A minibinder for a bacterial Roadblock/LAMTOR2 domain

The starting design is a 70-residue minibinder that lies against a helix and a neighboring strand of its target, a Roadblock/LAMTOR2 domain-containing protein from an Acidobacteriota bacterium. All structures and effects on binding described here come from computer prediction, and none from laboratory measurement.

Target sequence: MFREILVRLLNDVKGAQWAIVVAGDGVPVDASSEAGVLSAETLAAEYALFVRACQRVLAKTAGGELQGFELLTDRGKVVLETLTPEYFLLMGLESQGYTGQARFEILRARSLLERELVV

Starting binder sequence: SPAEKIEFIKKNKPKKAIKILREWAAELEGELTWRIDDKGNLVISIVFPNAEKLSQFMKYFVEQAAKLPN

In silico complex, binder last:
């Protein structure tokens, strides 16, 4: 499954705390966390609703296809990158983590992640 | 070419999306910035003062997006 790839991402991305592969309907496919309890089900459901809303906005404004986004707070950062039209990867970073590095590493891993999503 | 880039920017409908997103983010004290990355993608970043505002924004965003006309 995706576990080995997710673990590698957490090791390669500075400040990464957790990563979740999520289906478009909000089901977490697999997850990895370096610290504490992760509610992958809650995060996946919340972010899947947000992704669908983003896609709706882009469709209404002829803005193209959602590739990803970054959301930043005083406690940390969240990065999302689409993997396929039906799946996305969600990653949480410490506040000092680098979203650009995270996006780069996720894109490097994308082909491996896509192969795992093909049955 | 510079002329092609200028024309693309003028025709770029993400201006409407960016305006909408900035207005919605501001409701939850979110500050939107944007940039073009090395591959030409529009990258949007929204900074919130704390995690509570981010959580509220996500719910607000979903509600507002559902109200957009078809």
């Amino acid at each position: 499954m995706f576990r080995e790839i997710l673990v590698r991402l957490l090791n390669d991305v500075k400040g990464a705390q957790w990563a979740i592969v999520v289906a478009g309907d909000g089901v977490p496919v697999d997850a990895s966390s370096e610290a504490g309890v992760l509610s992958a089900e809650t995060l996946a459901a919340e972010y899947a609703l947000f992704v669908r809303a983003c896609q709706r906005v882009l469709a209404k404004t002829a803005g193209g296809e959602l590739q990803g986004f970054e959301l930043l707070t005083d406690r940390g950062k969240v990065v999302l990158e689409t993997l396929t039209p039906e799946y996305f990867l969600l990653m949480g970073l410490e506040s000092q983590g680098y979203t650009g590095q995270a996006r780069f590493e996720i894109l490097r891993a994308r082909s491996l992640l896509e192969r795992e999503l093909v049955v | 070419s510079p002329a092609e880039k200028i024309e693309f920017i003028k025709k770029n409908k993400p201006k409407k999306a960016i305006k909408i997103l900035r207005e919605w983010a501001a409701e939850l004290e979110g500050e939107l910035t944007w940039r073009i990355d090395d591959k030409g993608n529009l990258v949007i970043s929204i900074v919130f003062p704390n995690a509570e505002k981010l959580s509220q924004f996500m719910k607000y965003f979903v509600e507002q997006a559902a109200k957009l006309p078809n």

The binder's third strand pairs with the target's strand at E70 and L72, while binder R35 and D37 form salt bridges with target E70 and R103. The binder's second helix covers a largely hydrophobic stretch of the target's helix, including L49, F50, A53, C54 and V57, and its tail hydrogen bonds to target R56 and K60. Its first helix meets target V57 and T61.

Every change below is in the binder. Each variant is compared with the parent sequence, meaning the best design up to that point.

What does A17->L do in the first helix?

Result: It is predicted to boost binding greatly, and becomes the parent sequence. Alanine touches target T61, whereas leucine reaches target L58, probably making a better hydrophobic fit. Binder V62 also gains target A53. The salt bridges of binder R35 and D37 disappear, which suggests they are dispensable.

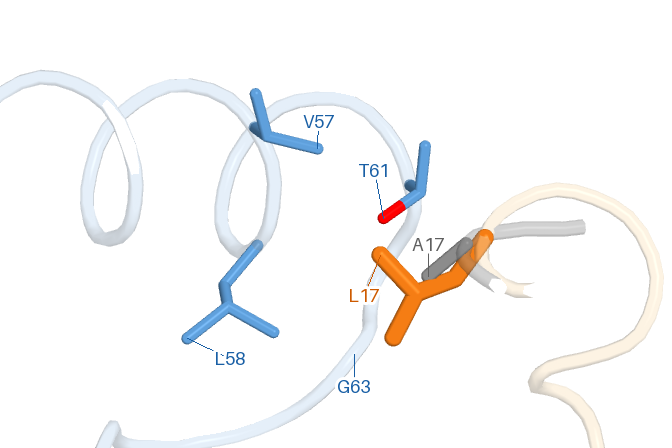
A17->L near target V57, L58, T61 and G63, with the old side chain in gray, the new one in orange and target residues in blue. These views use one predicted model apiece and draw its polar contacts as dashes; the description keeps to bonds found in a majority of the models.

How does V62->I fare in the second helix?

Result: This change is predicted to boost binding and is carried forward. Isoleucine keeps valine's contacts with target L49 and A53 and adds F50, so its extra carbon seems to fill useful space. Binder L17 picks up target T61 and binder M58 picks up target L71, although binder F48 loses its backbone pairing with target L72.

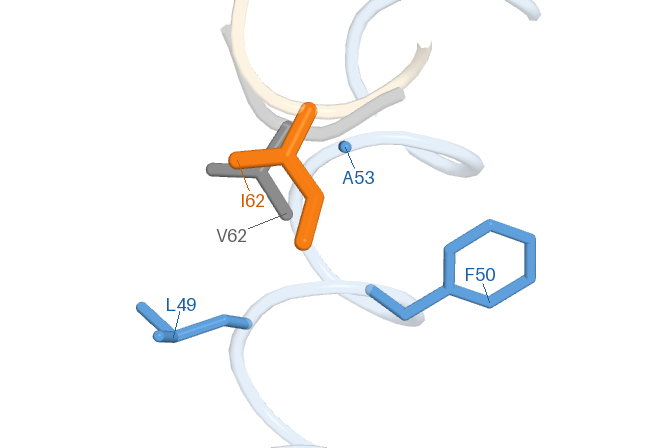
V62->I beside target L49, F50 and A53.

What follows from F61->L, one position earlier?

Result: Predicted binding is about the same, so the parent sequence stays. Leucine still rests against target F50, A53 and C54 but no longer reaches V57. A smaller hydrophobic side chain apparently does most of the ring's work.

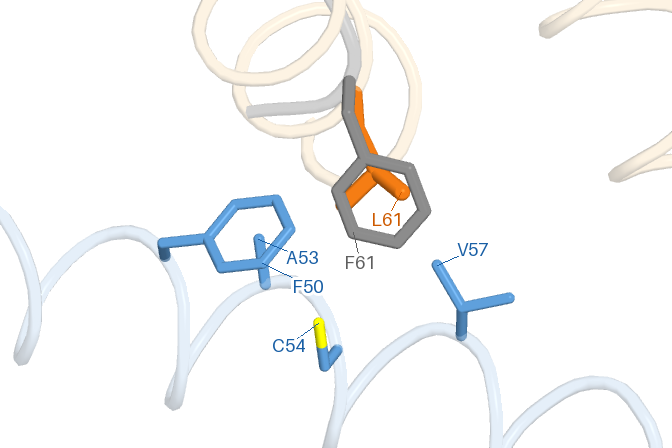
F61->L among target F50, A53, C54 and V57.

What if F61->L comes with K11->P in the first strand?

Result: The pair is predicted to diminish binding sharply and is dropped. Neither residue at position 11 has a steady target contact. L61 now misses target C54 as well as V57, and binder L17 and M58 lose target T61 and L71. Since F61->L alone is neutral, the cost seems to come from the proline in this setting, or from the combination.

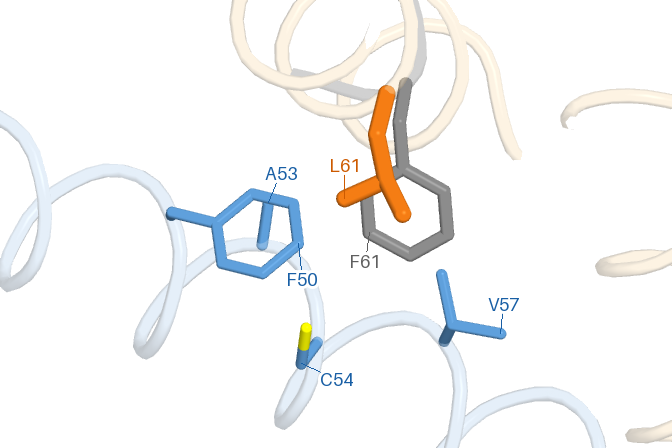
The F61->L change of this pair, with target F50, A53, C54 and V57.

What is the effect of M58->V in the second helix?

Result: It is predicted to diminish binding and is not kept. Methionine stretches across target Y47, F50 and L71, while valine touches only F50. Valine is probably too short to span the gap between the target's helix and strand.

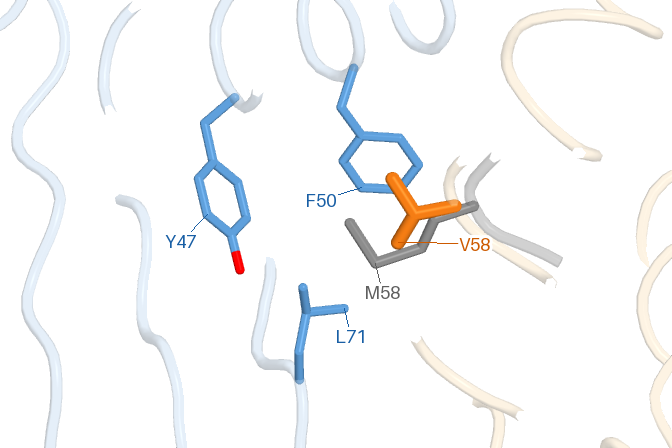
M58->V with target Y47, F50 and L71.

What about K13->R, in the loop before the first helix?

Result: Predicted binding holds level, and the parent sequence is retained. The positive charge is preserved, and neither side chain engages the target steadily. A new contact between binder P14 and target G63 brings no evident benefit.

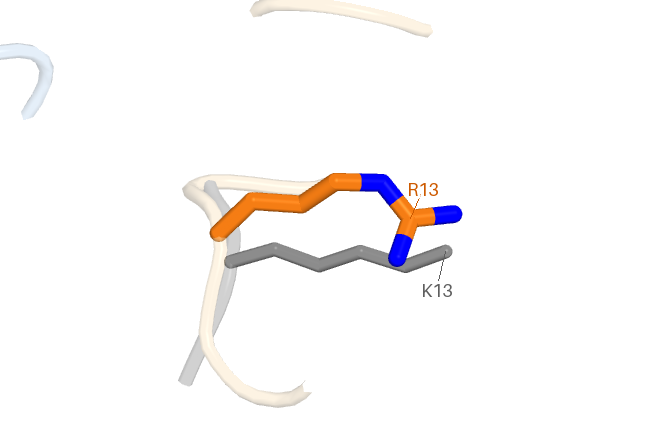
K13->R, with no target residue near enough to draw.

How does the second helix take A66->Y?

Result: The variant is predicted to diminish binding greatly and is discarded. Alanine only grazes target R56, whereas tyrosine lies against it. The R35 and D37 salt bridges return, but binder M58 loses target L71 and binder N41 loses a hydrogen bond to target Q67. The bulky ring may disturb how the binder settles.

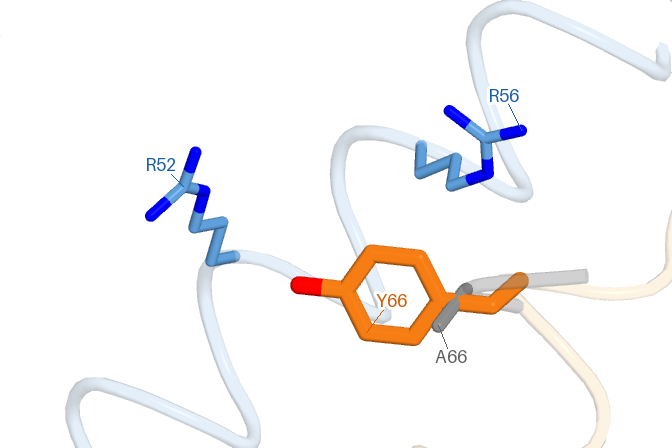
A66->Y near target R52 and R56.

What happens with I62->L, a swap between isomers?

Result: Leucine is predicted to diminish binding, so isoleucine stays. Contact with target L49 survives, but F50 and A53 are lost. Shape seems to matter here, since isoleucine and valine both branch close to the backbone and both reach A53.

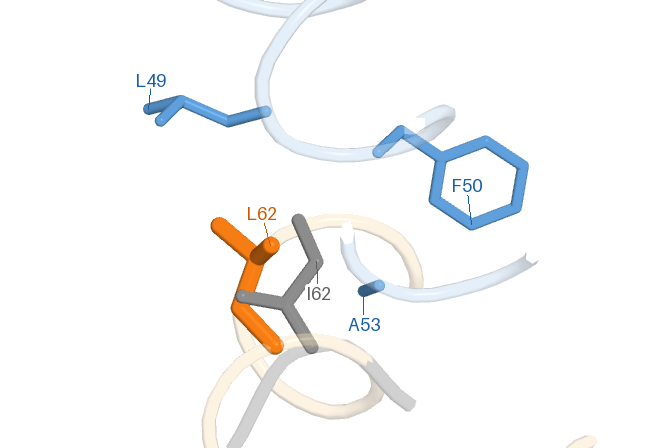
I62->L beside target L49, F50 and A53.

Where does M58->W leave the design?

Result: Predicted binding is essentially unchanged, and methionine is kept. Tryptophan maintains the contacts with target Y47, F50 and L71 and adds F69. Taken with the valine variant, this suggests that the position needs enough reach, beyond which extra bulk earns little.

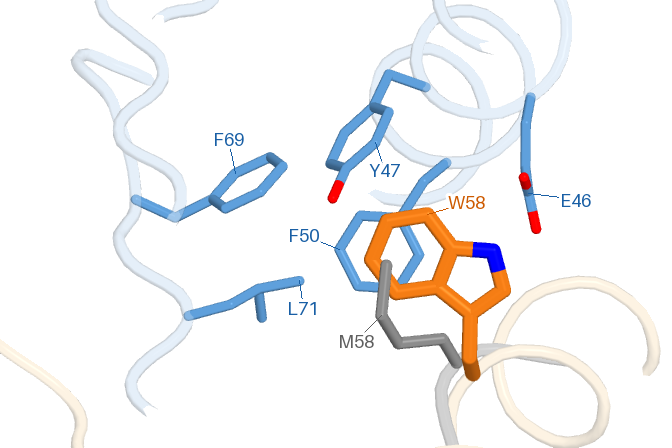
M58->W with target E46, Y47, F50, F69 and L71.

What do the loop changes N12->K and K13->R do together?

Result: They leave predicted binding about where it is, and neither is adopted. Both positions lack steady target contacts before and after, so the added charge has no obvious partner. Binder P14 again touches target G63.

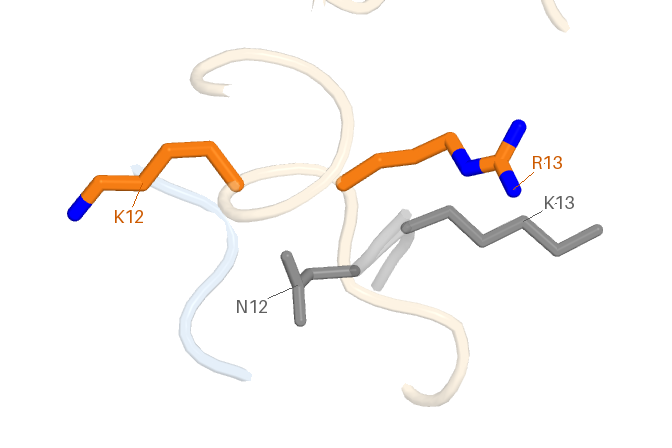
N12->K and K13->R, with no target residue close enough to show.

What comes of A66->P?

Result: Proline is predicted to diminish binding and is set aside. Like alanine, it only brushes target R56, but the binder shifts position. Binder N12 and K13 gain backbone hydrogen bonds to target G64 and T61, while binder L17 and W24 lose target T61 and V57. Proline lacks a backbone NH and may distort the end of the helix.

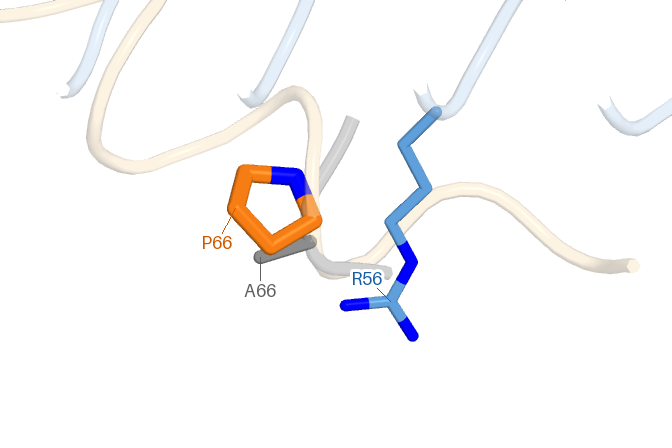
A66->P next to target R56.

How do K5->L and K11->P act together in the first strand?

Result: The pair is predicted to boost binding greatly and becomes the parent sequence. The binder shifts, and where K5 has no steady contact, L5 nestles against target F50, F69 and L71. P11 only skims target G63 and G64. Binder S1 gains a hydrogen bond to target D74, and binder E4 pairs with the backbone of target L72, although binder L17 loses target T61.

The first strand now runs along the target's strand, a role the third strand has in the starting design. Burying leucine in a hydrophobic patch is a plausible reason for the gain, but neither change is tested alone. Proline's presence in an earlier, much poorer variant suggests that its effect depends on context.

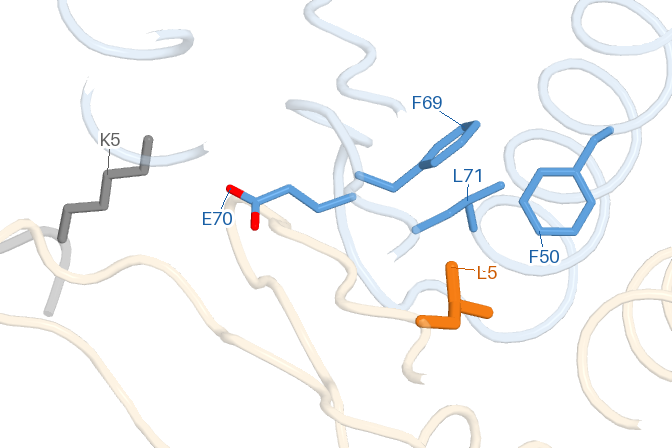
K5->L with target F50, F69, E70 and L71, the old binder laid onto the new pose.

What does K16->R do in the first helix?

Result: Predicted binding hardly differs, so lysine stays. Both side chains lean on target T61, and arginine adds a hydrogen bond to the backbone of target K60. That bond may gain little because it competes with water.

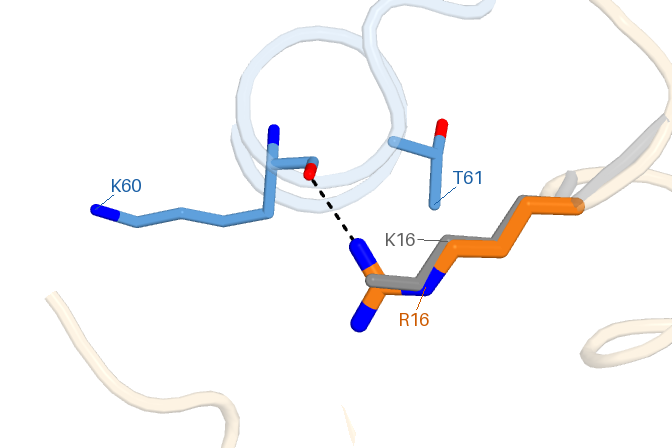
K16->R beside target K60 and T61.

What if I9->R in the first strand joins F61->W in the second helix?

Result: Together they are predicted to diminish binding severely, and both are dropped. I9 touches target L58 and G64, while arginine gives these up and makes a backbone bond with target E65. W61 keeps phenylalanine's contacts and adds a hydrogen bond to the backbone of target A53. Binder L5 loses target F50, and binder N12 and L17 lose target G63. A charge at a hydrophobic site or crowding by the larger ring could be responsible, and the two cannot be separated.

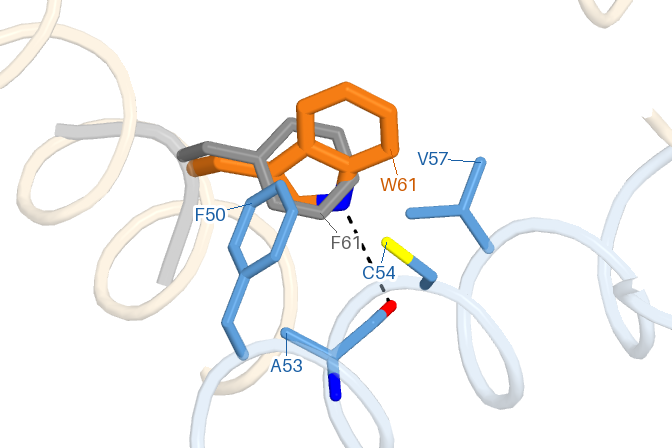
The F61->W change of this pair, with target F50, A53, C54 and V57.

How do S1->E at the N-terminus and F8->L in the first strand fare?

Result: The parent sequence stands, as predicted binding is much the same. E1 still touches target D74 but lacks serine's hydrogen bond. L8 trades the ring's contacts with target G68, E70 and R103 for one with Q67. Its backbone pairing with target Q67 and G68 persists, and may matter more than the side chain.

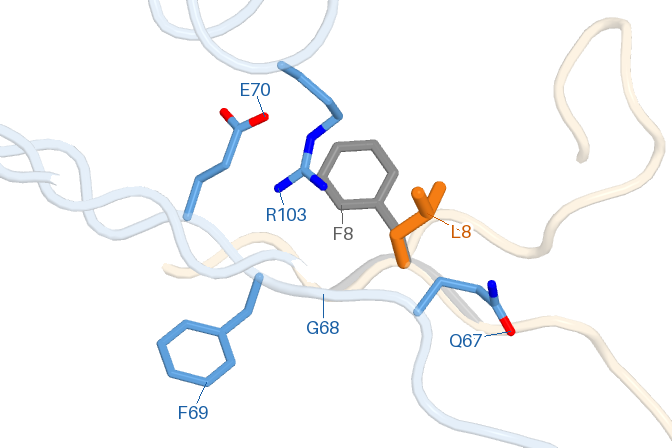
The F8->L change of this pair, with target Q67, G68, F69, E70 and R103.

What is the effect of L17->V?

Result: It makes little difference to predicted binding, and leucine is retained. Valine exchanges target G63 for T61, and binder K13 gains a side-chain contact with target A62. Both leucine and valine reach target L58, which the original alanine does not, so that contact is probably the useful one.

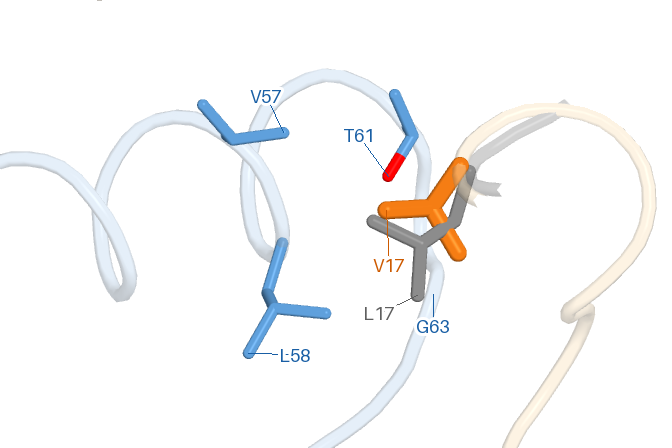
L17->V near target V57, L58, T61 and G63.

What about L5->I in the first strand with L68->Y in the tail?

Result: Predicted binding is roughly unchanged, and the pair is not adopted. I5 holds target F50 and L71 but misses F69. Y68 keeps the backbone bond to target R56 and the contact with K60, exchanging V57 for T61. Binder P69 and N70 lose their hydrogen bonds to target K60 and R56, which suggests that these bonds are not essential.

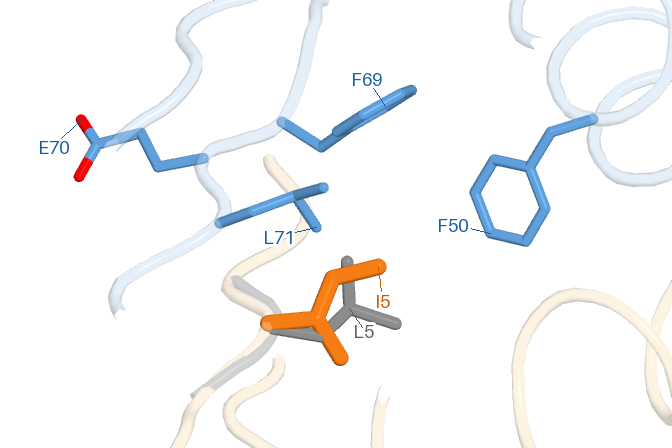
The L5->I change of this pair, with target F50, F69, E70 and L71.

The best design overall carries K5->L, K11->P, A17->L and V62->I. It is predicted to bind far better than the starting design, and its interface is modelled with confidence.

Final binder sequence: SPAELIEFIKPNKPKKLIKILREWAAELEGELTWRIDDKGNLVISIVFPNAEKLSQFMKYFIEQAAKLPN

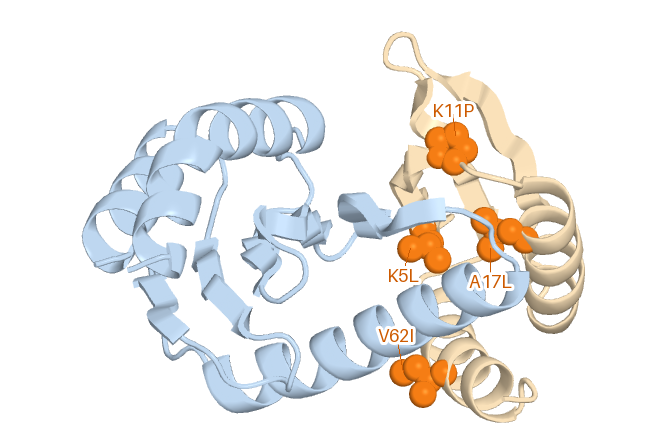
The whole final complex, with the target in pale blue, the binder in pale orange and side chains that differ from the start as orange spheres.

For this target, the predictions favor a binder strand that pairs with the target backbone from E65 to L72, alongside hydrophobic cover for the target's helix. Binder position 5 suits leucine or isoleucine against target F50 and L71, and position 17 suits leucine or valine against target L58, which binder I9 also touches. In the second helix, position 58 needs the reach of methionine or tryptophan, position 61 takes phenylalanine or leucine, and position 62 does best with isoleucine against target L49, F50 and A53.

The predictions argue against valine at 58, leucine at 62, tyrosine or proline in place of alanine at 66, and arginine at 9 combined with tryptophan at 61. Proline at 11 is favored only in the company of leucine at 5. Salt bridges and extra polar contacts around the rim appear to offer less than well-fitted hydrophobic side chains.